The site on the Cell wall elongation regulator TseB-like domain-containing protein from Pontibacillus yanchengensis posed a mixed chemical problem. Aromatic and aliphatic side chains on its strands lay close to carboxylates, with basic groups nearby. A binder had to cover the nonpolar surface while offering partners to any charges it shielded from water.

Target sequence: MLFFLFIYIYIQIIQDKTSTFDHSKQAAIEETPLEVTNSVTRYHGEYRYDIVAGEGVDETKGYAFVPINNKDEDIFYQMLTNTTTEQEMLSSWKSSCNGCELISIQPAIDKGNPLWELTYVDDKNRYVLDYFLMKNGDFYEQLRFKQ

Starting design, an 84-residue minibinder: MISFIYDEDYQDAFRFFYRGLQSYLDSKGIKYDPKDKSEKQVLKKKAFEIFKALAYKNGIPKFTDDEIKEIAEQVVDSLFEEKQ

Predicted starting complex, target first:
């Protein structure tokens, strides 16, 4: 009895964390060029999004940005063909950021602009969020705070 | 204390408040001088009150008043930094 109760509670916790993901995957397939969904990650900027990674025609990789709790926001889509790739962003960042320690790179969005978000500790021990436009790698914004 | 900074809830809050303050200032047409320290301190106090209200309204992970104050100061410090 107790064993199944713990399993039930664990399943409920997982469902709460991912409660919007099935809807967001469906919306991505219905409203963007994505045909297959590979993963979903919650992103909290000014608005909340489920970022759906997937593939469309000819296995073309892309992201759908599905808004959560704001019915007036559009779904955005970024195809990764002829854009700055994750690998290109990492290479460019590594060349320009001496003595830095990368924590993560992930997709992000602000004001309808798909972005690469790089999170790292710089050579002055500051926690930094760098944002670059996904489409061309142009600098968008940098957020820093002291440790 | 490094774990505090790597807390996903803290990062989410920082992004939300940073972008929210930007949007608030833009909507009011408020311009700020990054070199004016008195303007910076006034904005820190205002941001603290705004962020408390936003946290209640939006169901953001619960933070103490001290934590919201620290976030507000960090956000304003980041906004006033010259990007180089």
């Amino acid at each position: 009895m107790l064993f199944f109760l713990f399993i039930y509670i664990y399943i409920q916790i997982i469902q709460d964390k991912t409660s919007t993901f099935d809807h967001s995957k469906q919306a991505a397939i219905e409203e963007t060029p994505l045909e297959v969904t590979n993963s979903v990650t919650r992103y909290h900027g000014e608005y909340r999004y489920d970022i759906v990674a997937g593939e469309g025609v000819d296995e073309t990789k892309g992201y759908a940005f599905v808004p959560i709790n704001n019915k007036d926001e559009d779904i955005f889509y970024q195809m990764l063909t002829n854009t700055t790739t994750e690998q290109e962003m990492l290479s460019s960042w590594k060349s320009s950021c001496n003595g830095c320690e990368l924590i993560s790179i992930q997709p992000a969005i602000d004001k309808g602009n798909p972005l690469w978000e790089l999170t790292y500790v710089d050579d002055k021990n500051r926690y930094v969020l760098d944002y670059f436009l996904m489409k061309n790698g142009d600098f968008y914004e940098q957020l820093r705070f002291k440790q | 204390m490094i774990s505090f900074i790597y807390d996903e809830d803290y990062q989410d809050a920082f992004r939300f408040f940073y972008r929210g303050l930007q949007s608030y200032l833009d909507s009011k047409g408020i311009k700020y001088d990054p070199k004016d320290k008195s303007e910076k301190q006034v904005l820190k106090k205002k941001a603290f009150e705004i962020f408390k209200a936003l946290a209640y309204k939006n169901g953001i992970p619960k933070f103490t008043d001290d934590e919201i104050k620290e976030i507000a100061e960090q956000v304003v410090d980041s906004l006033f930094e010259e990007k180089q």

All structures and binding outcomes here came from computation, and none from experiment.

In the starting model, the binder's first helix made most of the contacts, lying across the target's L143 and F145 and reaching its acidic E46, D110, E117 and E141. The binder's N-terminal loop met the target's Y127, while its third helix and C-terminal tail ran beside target residues Q142 to K146.

## Mutant 1

F16L, R19M and S78V together were predicted to diminish binding greatly, and the starting design was kept. No reliable bound arrangement emerged. In the first helix, F16 had rested against the target's E46, and R19 had formed salt bridges with its D110 and E141. S78, in the third helix, had hydrogen-bonded to the backbone of target R144. Methionine has no charge and valine no hydroxyl, so either loss could have contributed.

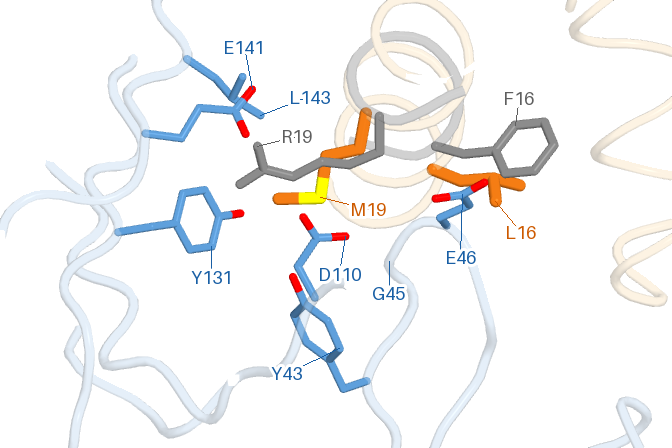
R19M and F16L near target E46, D110 and E141, with old side chains in gray, new ones in orange and target residues in blue. Each close-up shows one of several predicted models, with close polar atoms joined by dashes; the discussion ignores those that don't recur across predictions.

## Mutant 2

The combination of R15N, R19Y and E81Q was computed to be highly unfavorable, with no dependable placement of the binder. R15, in the first helix, had lain against the target's Y43 and H44 and paired with its E117. E81, in the tail, had paired with target R144. With R19 also replaced, each of these charged anchors became neutral, a plausible cause of the decline.

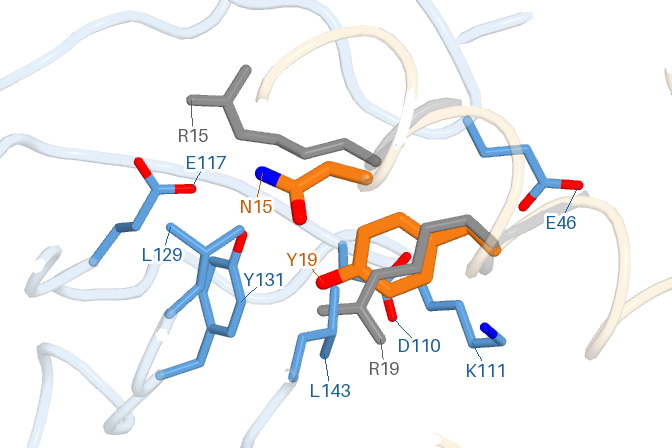
R19Y and R15N laid onto the earlier pose, near target E46, D110 and E117.

## Mutant 3

S23D, E82K and K83R were predicted to leave binding about the same and were not carried forward. In the first helix, S23 had hydrogen-bonded to the target's E46. Aspartate put a like charge beside that residue but formed a salt bridge with target K111. In the tail, K82 paired with target E141, while R83 lost the lysine's hydrogen bond to the backbone of target Q142. Gains and losses may have cancelled.

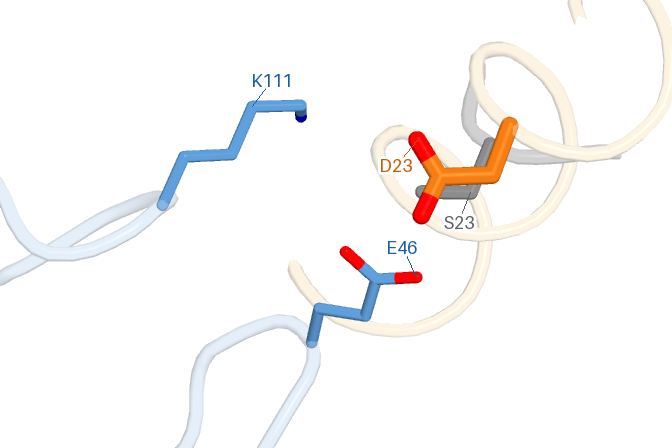
S23D with target E46 and K111.

## Mutant 4

With R15Y and R19Y, the design was expected to be a much weaker binder, and the complex could not be modelled with confidence. Tyrosine offers bulk and a hydroxyl but cannot replace arginine's salt bridges to the target's E117, D110 and E141. Because nothing else changed, at least one of these first-helix arginines appeared to be important.

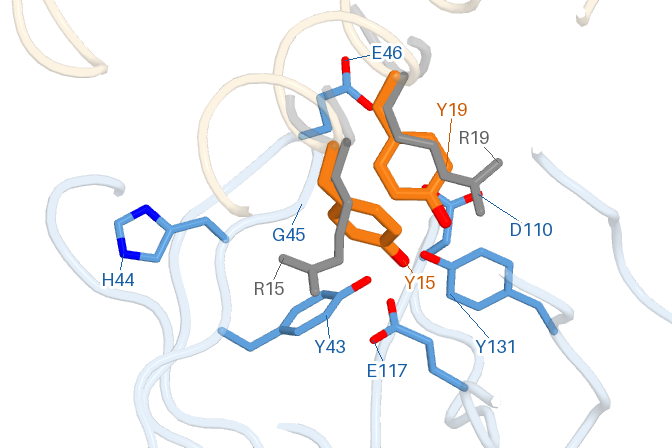
R19Y and R15Y laid onto the earlier pose, near target H44, D110 and E117.

## Mutant 5

I2N and Y6L, both in the N-terminal loop, made essentially no difference to predicted binding, so the starting design stayed. Neither residue at position 2 held a lasting contact. Leucine at position 6 leaned on the target's Y127 as tyrosine had, suggesting that this contact did not require a ring.

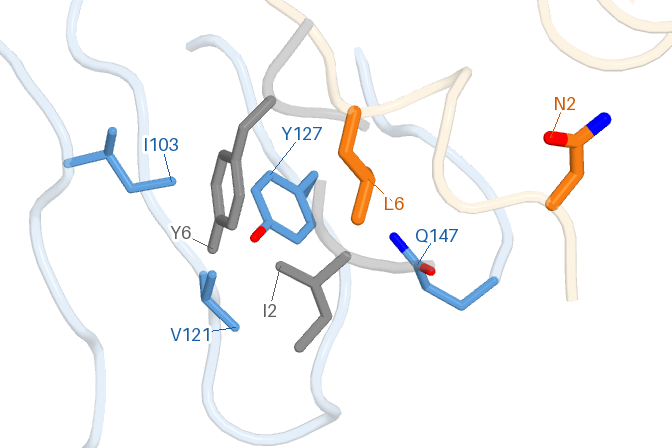
Y6L and I2N near target I103, Y127 and Q147.

## Mutant 6

R15E with S78R was predicted to destabilize the complex severely, leaving no trustworthy pose. In the earlier arrangement, glutamate at position 15 would have faced the target's E117, turning attraction into repulsion. Arginine at position 78 would have put a long cation where a small hydroxyl had met the backbone of target R144. Either could have been responsible.

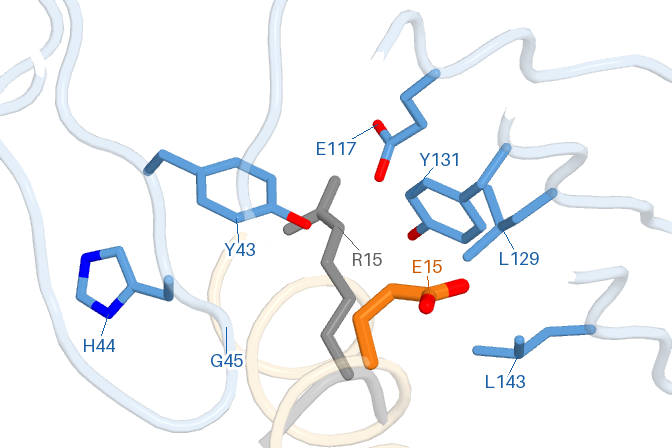
R15E laid onto the earlier pose, near target Y43, H44 and E117.

## Mutant 7

F14L, A53E and N58E were predicted to boost binding, and this mutant became the best design so far. In the first helix, F14 had contacted the target's L143 and F145, whereas leucine sat against its Y127 and F145. The binder's Y18 and S78 now also reached F145, although I5 and Y10 lost it, and R15 gained target L129. The smaller side chain may have let its neighbours settle differently.

In the second helix, E53 made no persistent contact, while the backbone of E58 gained a hydrogen bond to target R48. No single change could be given the credit.

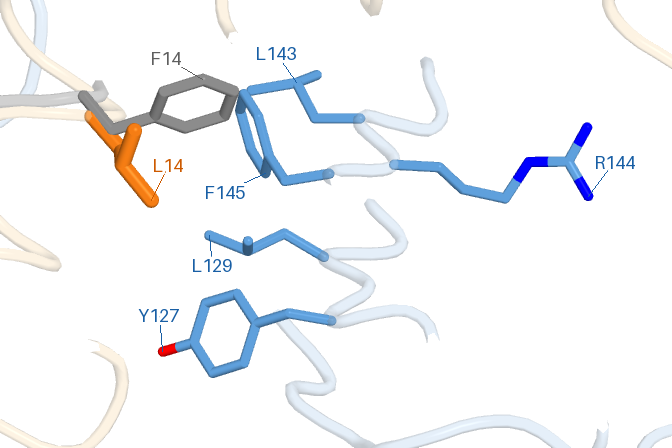
F14L among target Y127, L129, L143 and F145.

## Mutant 8

F16Y, E58F and K83Y proved unfavorable in the computation and were dropped. Y16 stayed against the target's E46. F58 kept the backbone hydrogen bond to target R48 and added side-chain contact with R48 and H44. In the tail, Y83 lay against target R144, replacing the lysine's hydrogen bond to the backbone of Q142. The binder's Y18 also lost its hydrogen bond to target E141. The added aromatic contact apparently did not make up for the polar interactions given up.

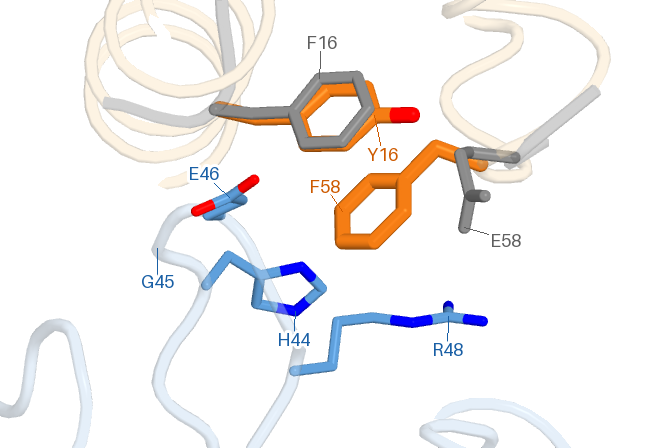
E58F and F16Y near target H44, E46 and R48.

## Mutant 9

The mutant carrying L14V, Q22E and G59D was expected to be a weaker binder than mutant 7. The shorter valine kept the target's F145 but no longer reached its Y127. Q22, in the first helix, had hydrogen-bonded to target E141. Glutamate instead brought negative charge close to E141 and D110, which probably offset its new salt bridge with target K111. D59, in the loop after the second helix, only grazed target R48, as glycine had.

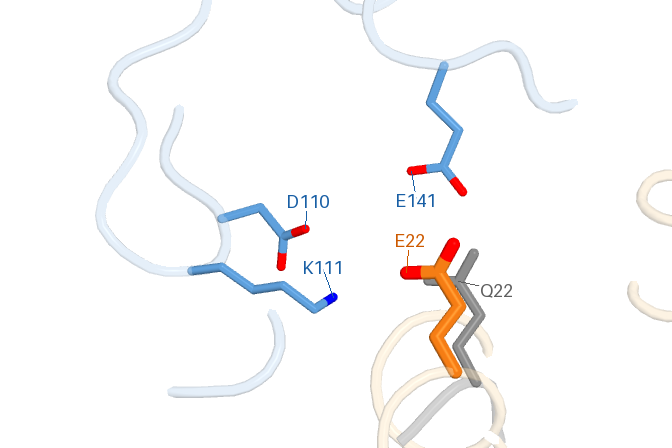
Q22E with target D110, K111 and E141.

## Mutant 10

Y18I, Q22D and E81F were computed to be strongly unfavorable. The binder adopted a different pose in which none of the new residues kept a stable contact. Y18, in the first helix, had covered the target's L143 and F145 and, like Q22, hydrogen-bonded to its E141. E81 had formed salt bridges with target R126 and R144. Losing all of these together probably left too little to hold the original arrangement.

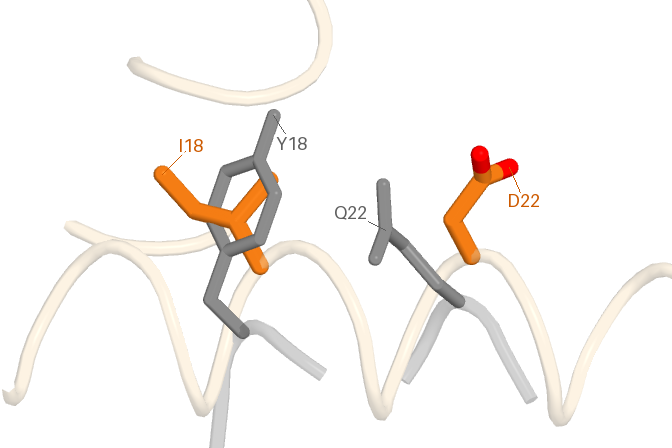
Y18I and Q22D, with the old binder laid onto the new pose and no target residue close enough to draw.

## Mutant 11

L14I plus Q22K was predicted to diminish binding sharply, even though K22 formed a salt bridge with the target's E141. Like valine, isoleucine at position 14 kept target F145 but lost Y127. The binder's Y18 also slipped off F145, and F16 left target E46. Branching next to the backbone may have fitted this spot poorly, though the lysine could have shared the blame.

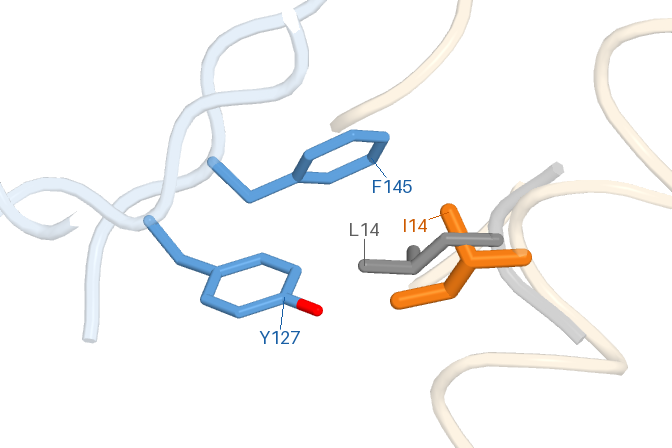
L14I with target Y127 and F145.

## Mutant 12

Q11M and D12T, both in the first helix, were predicted to destabilize the complex. Q11 had hydrogen-bonded to the target's T119 and Y127. Methionine lay against Y127 and L129 of the target but gave up those bonds, and the binder's L14 lost contact with Y127. T12 touched target H44 as aspartate had. The missing amide was the more evident explanation, although it was not tested alone.

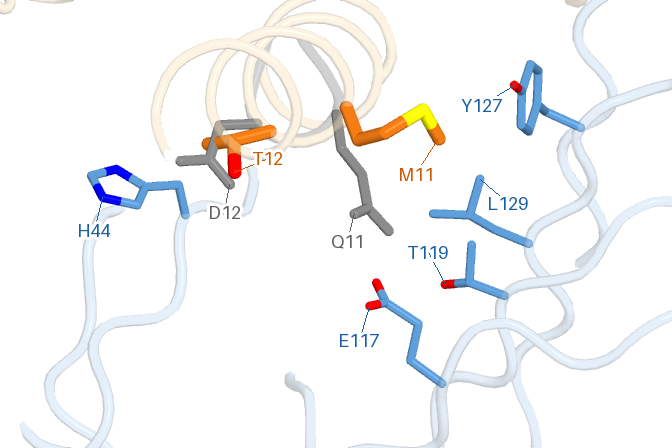
Q11M and D12T near target H44, T119, Y127 and L129.

## Mutant 13

After I5Y and Y18V, the design was expected to bind more weakly, and its pose shifted. In the N-terminal loop, I5 had rested on the target's Y127 and Q147, but tyrosine found no lasting contact. V18 retained target L143 while losing F145 and the hydrogen bond to E141. Together with mutant 10, this suggested that short aliphatic side chains could not cover the span of Y18.

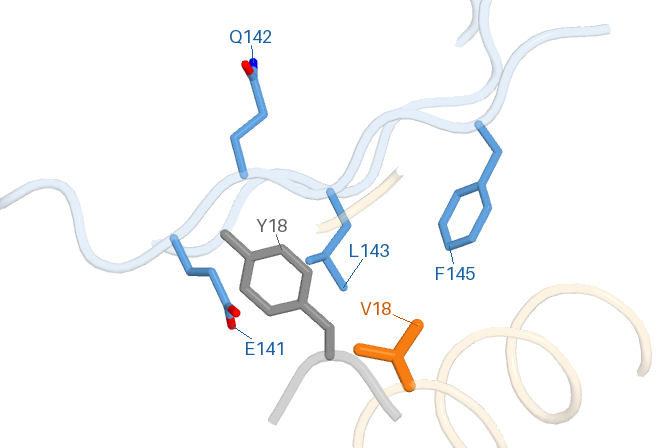
Y18V near target E141, L143 and F145.

## Mutant 14

R19K with E81K was computed to be very unfavorable. K19 preserved the salt bridges to the target's D110 and E141, though its side chain fitted less closely against D110. K81 lost the pairing with target R126 and R144, whose charge it now shared. New polar contacts from binder residues 5, 6 and 58 did not compensate. The charge reversal in the tail was a likely cause, but lysine may also have been a poor substitute for R19's broad guanidinium group.

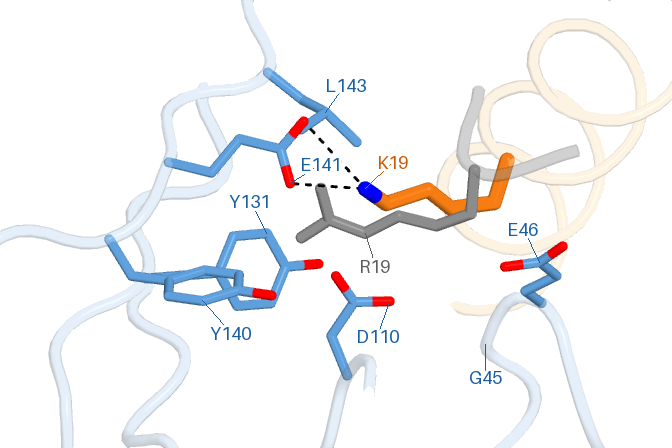
R19K near target E46, D110 and E141.

## Mutant 15

I5F, D12H and Q74I were predicted to destabilize the complex greatly. F5 added the target's F145 to the isoleucine's contacts, and H12 remained against target H44. In the third helix, I74 still touched F145 but could not make the glutamine's hydrogen bond to the backbone of target K146. The binder's F16 and Y18 also lost their links to target E46 and E141, respectively. These losses only partly explained so large a decline.

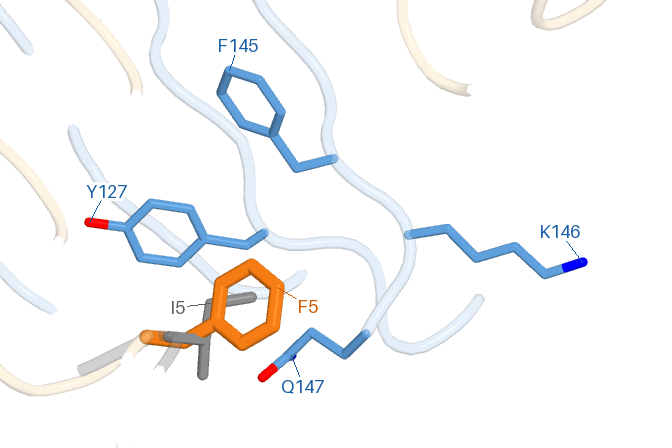
I5F with target Y127, F145 and Q147.

## Mutant 16

R19Q and E81R gave what was expected to be a far weaker binder, with no credible bound structure. Glutamine removed the positive charge facing the target's D110 and E141, while arginine introduced one where glutamate had paired with its R126 and R144. Compared with mutant 14, where K19 kept its salt bridges and a pose survived, this hinted that a cation at position 19 helped to locate the binder.

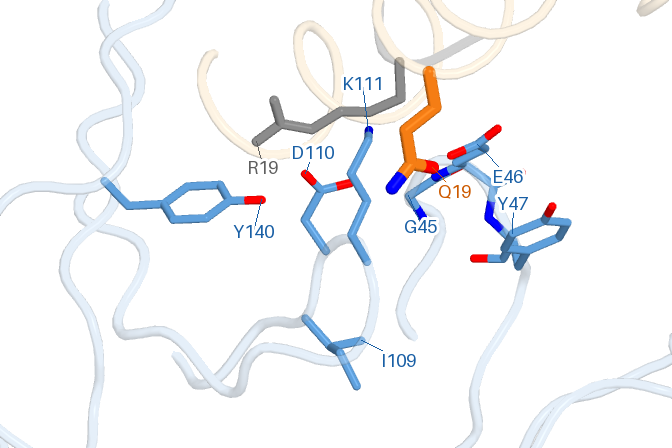
R19Q laid onto the earlier pose, near target E46, D110 and K111.

## Mutant 17

I2L and Q22H were predicted to diminish binding substantially. In the best design so far, I2 touched the target's Q147 and Q22 hydrogen-bonded to its E141. Neither replacement held a contact. Position 2 had tolerated asparagine in mutant 5, so the histidine was the likelier cause, although that earlier comparison involved a design in which I2 made no lasting contact.

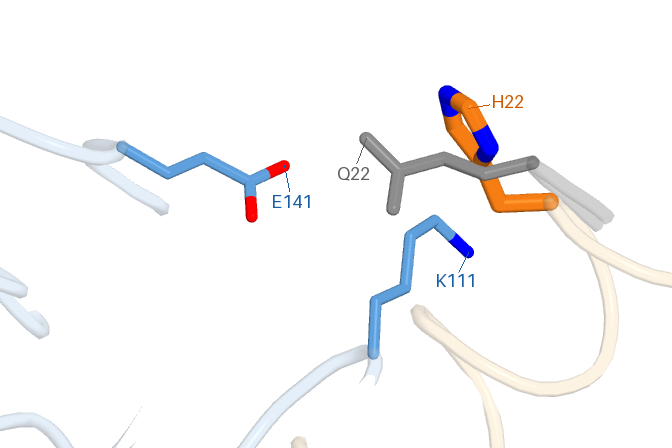
Q22H near target K111 and E141.

## Mutant 18

G20R and G59F were predicted to stabilize the complex, making this the best design so far. G20, in the first helix, had made no lasting contact. Arginine lay along the target's E46 and hydrogen-bonded to its backbone, while the binder's F16 gave up its contact with that residue. F59 only brushed target H44.

The arginine was the more plausible contributor, since it added an interaction at an acidic loop and favors helix more than glycine does, but the changes were not separated. The binder's Y18 lost its hydrogen bond to target E141, so that bond was evidently dispensable here.

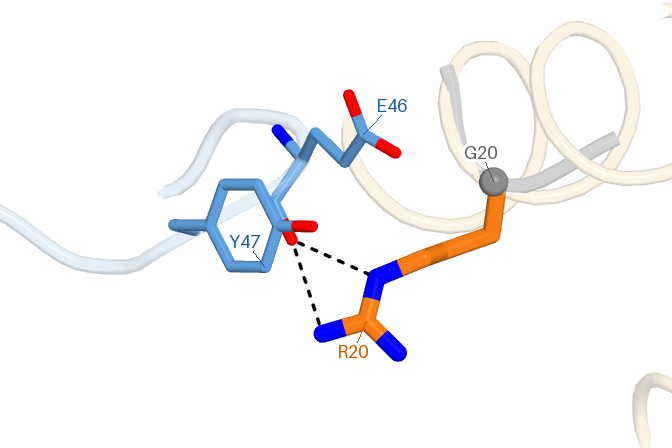
G20R with target E46 and Y47.

## Mutant 19

Y6F, V75Q and K83V were computed to be markedly unfavorable relative to mutant 18. F6 lost the tyrosine's contact with the target's I103, and V83 lost the lysine's already faint contacts near target R144. Q75, in the third helix, pressed against target F145, which valine had only skimmed, while the binder's Y18 and S78 lost that ring. Q22 also lost its hydrogen bond to target E141. The glutamine may have displaced better contacts, but the cause remained uncertain.

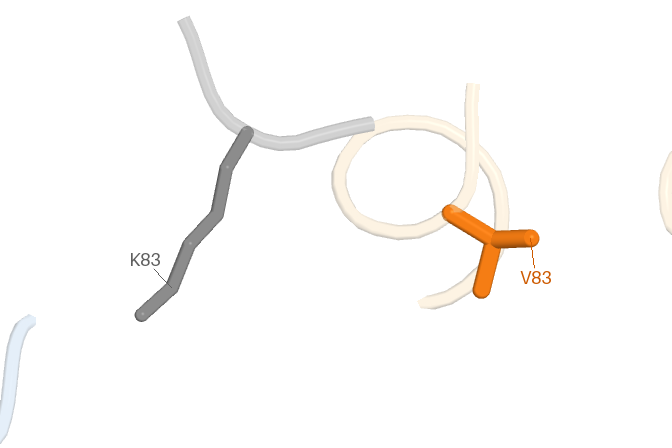
K83V, with the old binder laid onto the new pose and no target residue close enough to draw.

## The overall best design

Mutant 18 was the best overall, carrying F14L, G20R, A53E, N58E and G59F. It was predicted to bind far better than the starting design, with a confidently modelled interface.

Final sequence: MISFIYDEDYQDALRFFYRRLQSYLDSKGIKYDPKDKSEKQVLKKKAFEIFKELAYKEFIPKFTDDEIKEIAEQVVDSLFEEKQ

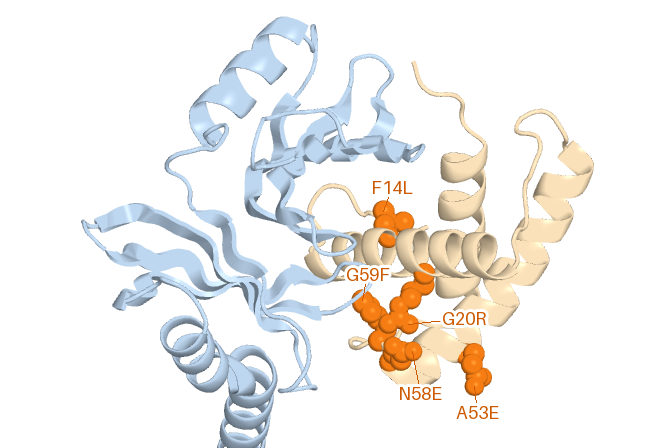
The final complex, with the target in pale blue, the binder in pale orange and side chains that differ from the start as orange spheres.

## What the predictions favored

Changes always came in groups, so preferences at single positions were inferences. The predictions favored a first helix presenting arginines to the target's acidic residues: R15 to E117, R19 to D110 and E141, and R20 along E46. For nonpolar contact, they favored leucine at position 14 against target Y127 and F145, and tyrosine at position 18 over L143 and F145. Neutral glutamines suited positions 11 and 22, hydrogen-bonding to target Y127 and E141, respectively.

In the third helix, they favored Q74 and S78, whose polar side chains could bond to the backbone of target K146 and R144. In the tail, they favored an acid at position 81, facing target R126 and R144.

The predictions argued against removing the positive charge at position 15 or 19, neutralizing or reversing it at position 81 where the negative charge was needed, placing valine or isoleucine at position 14 or 18, and replacing Q22 with a charged residue or histidine. Extra nonpolar contact or a new salt bridge generally did not pay when established interactions were lost along the way.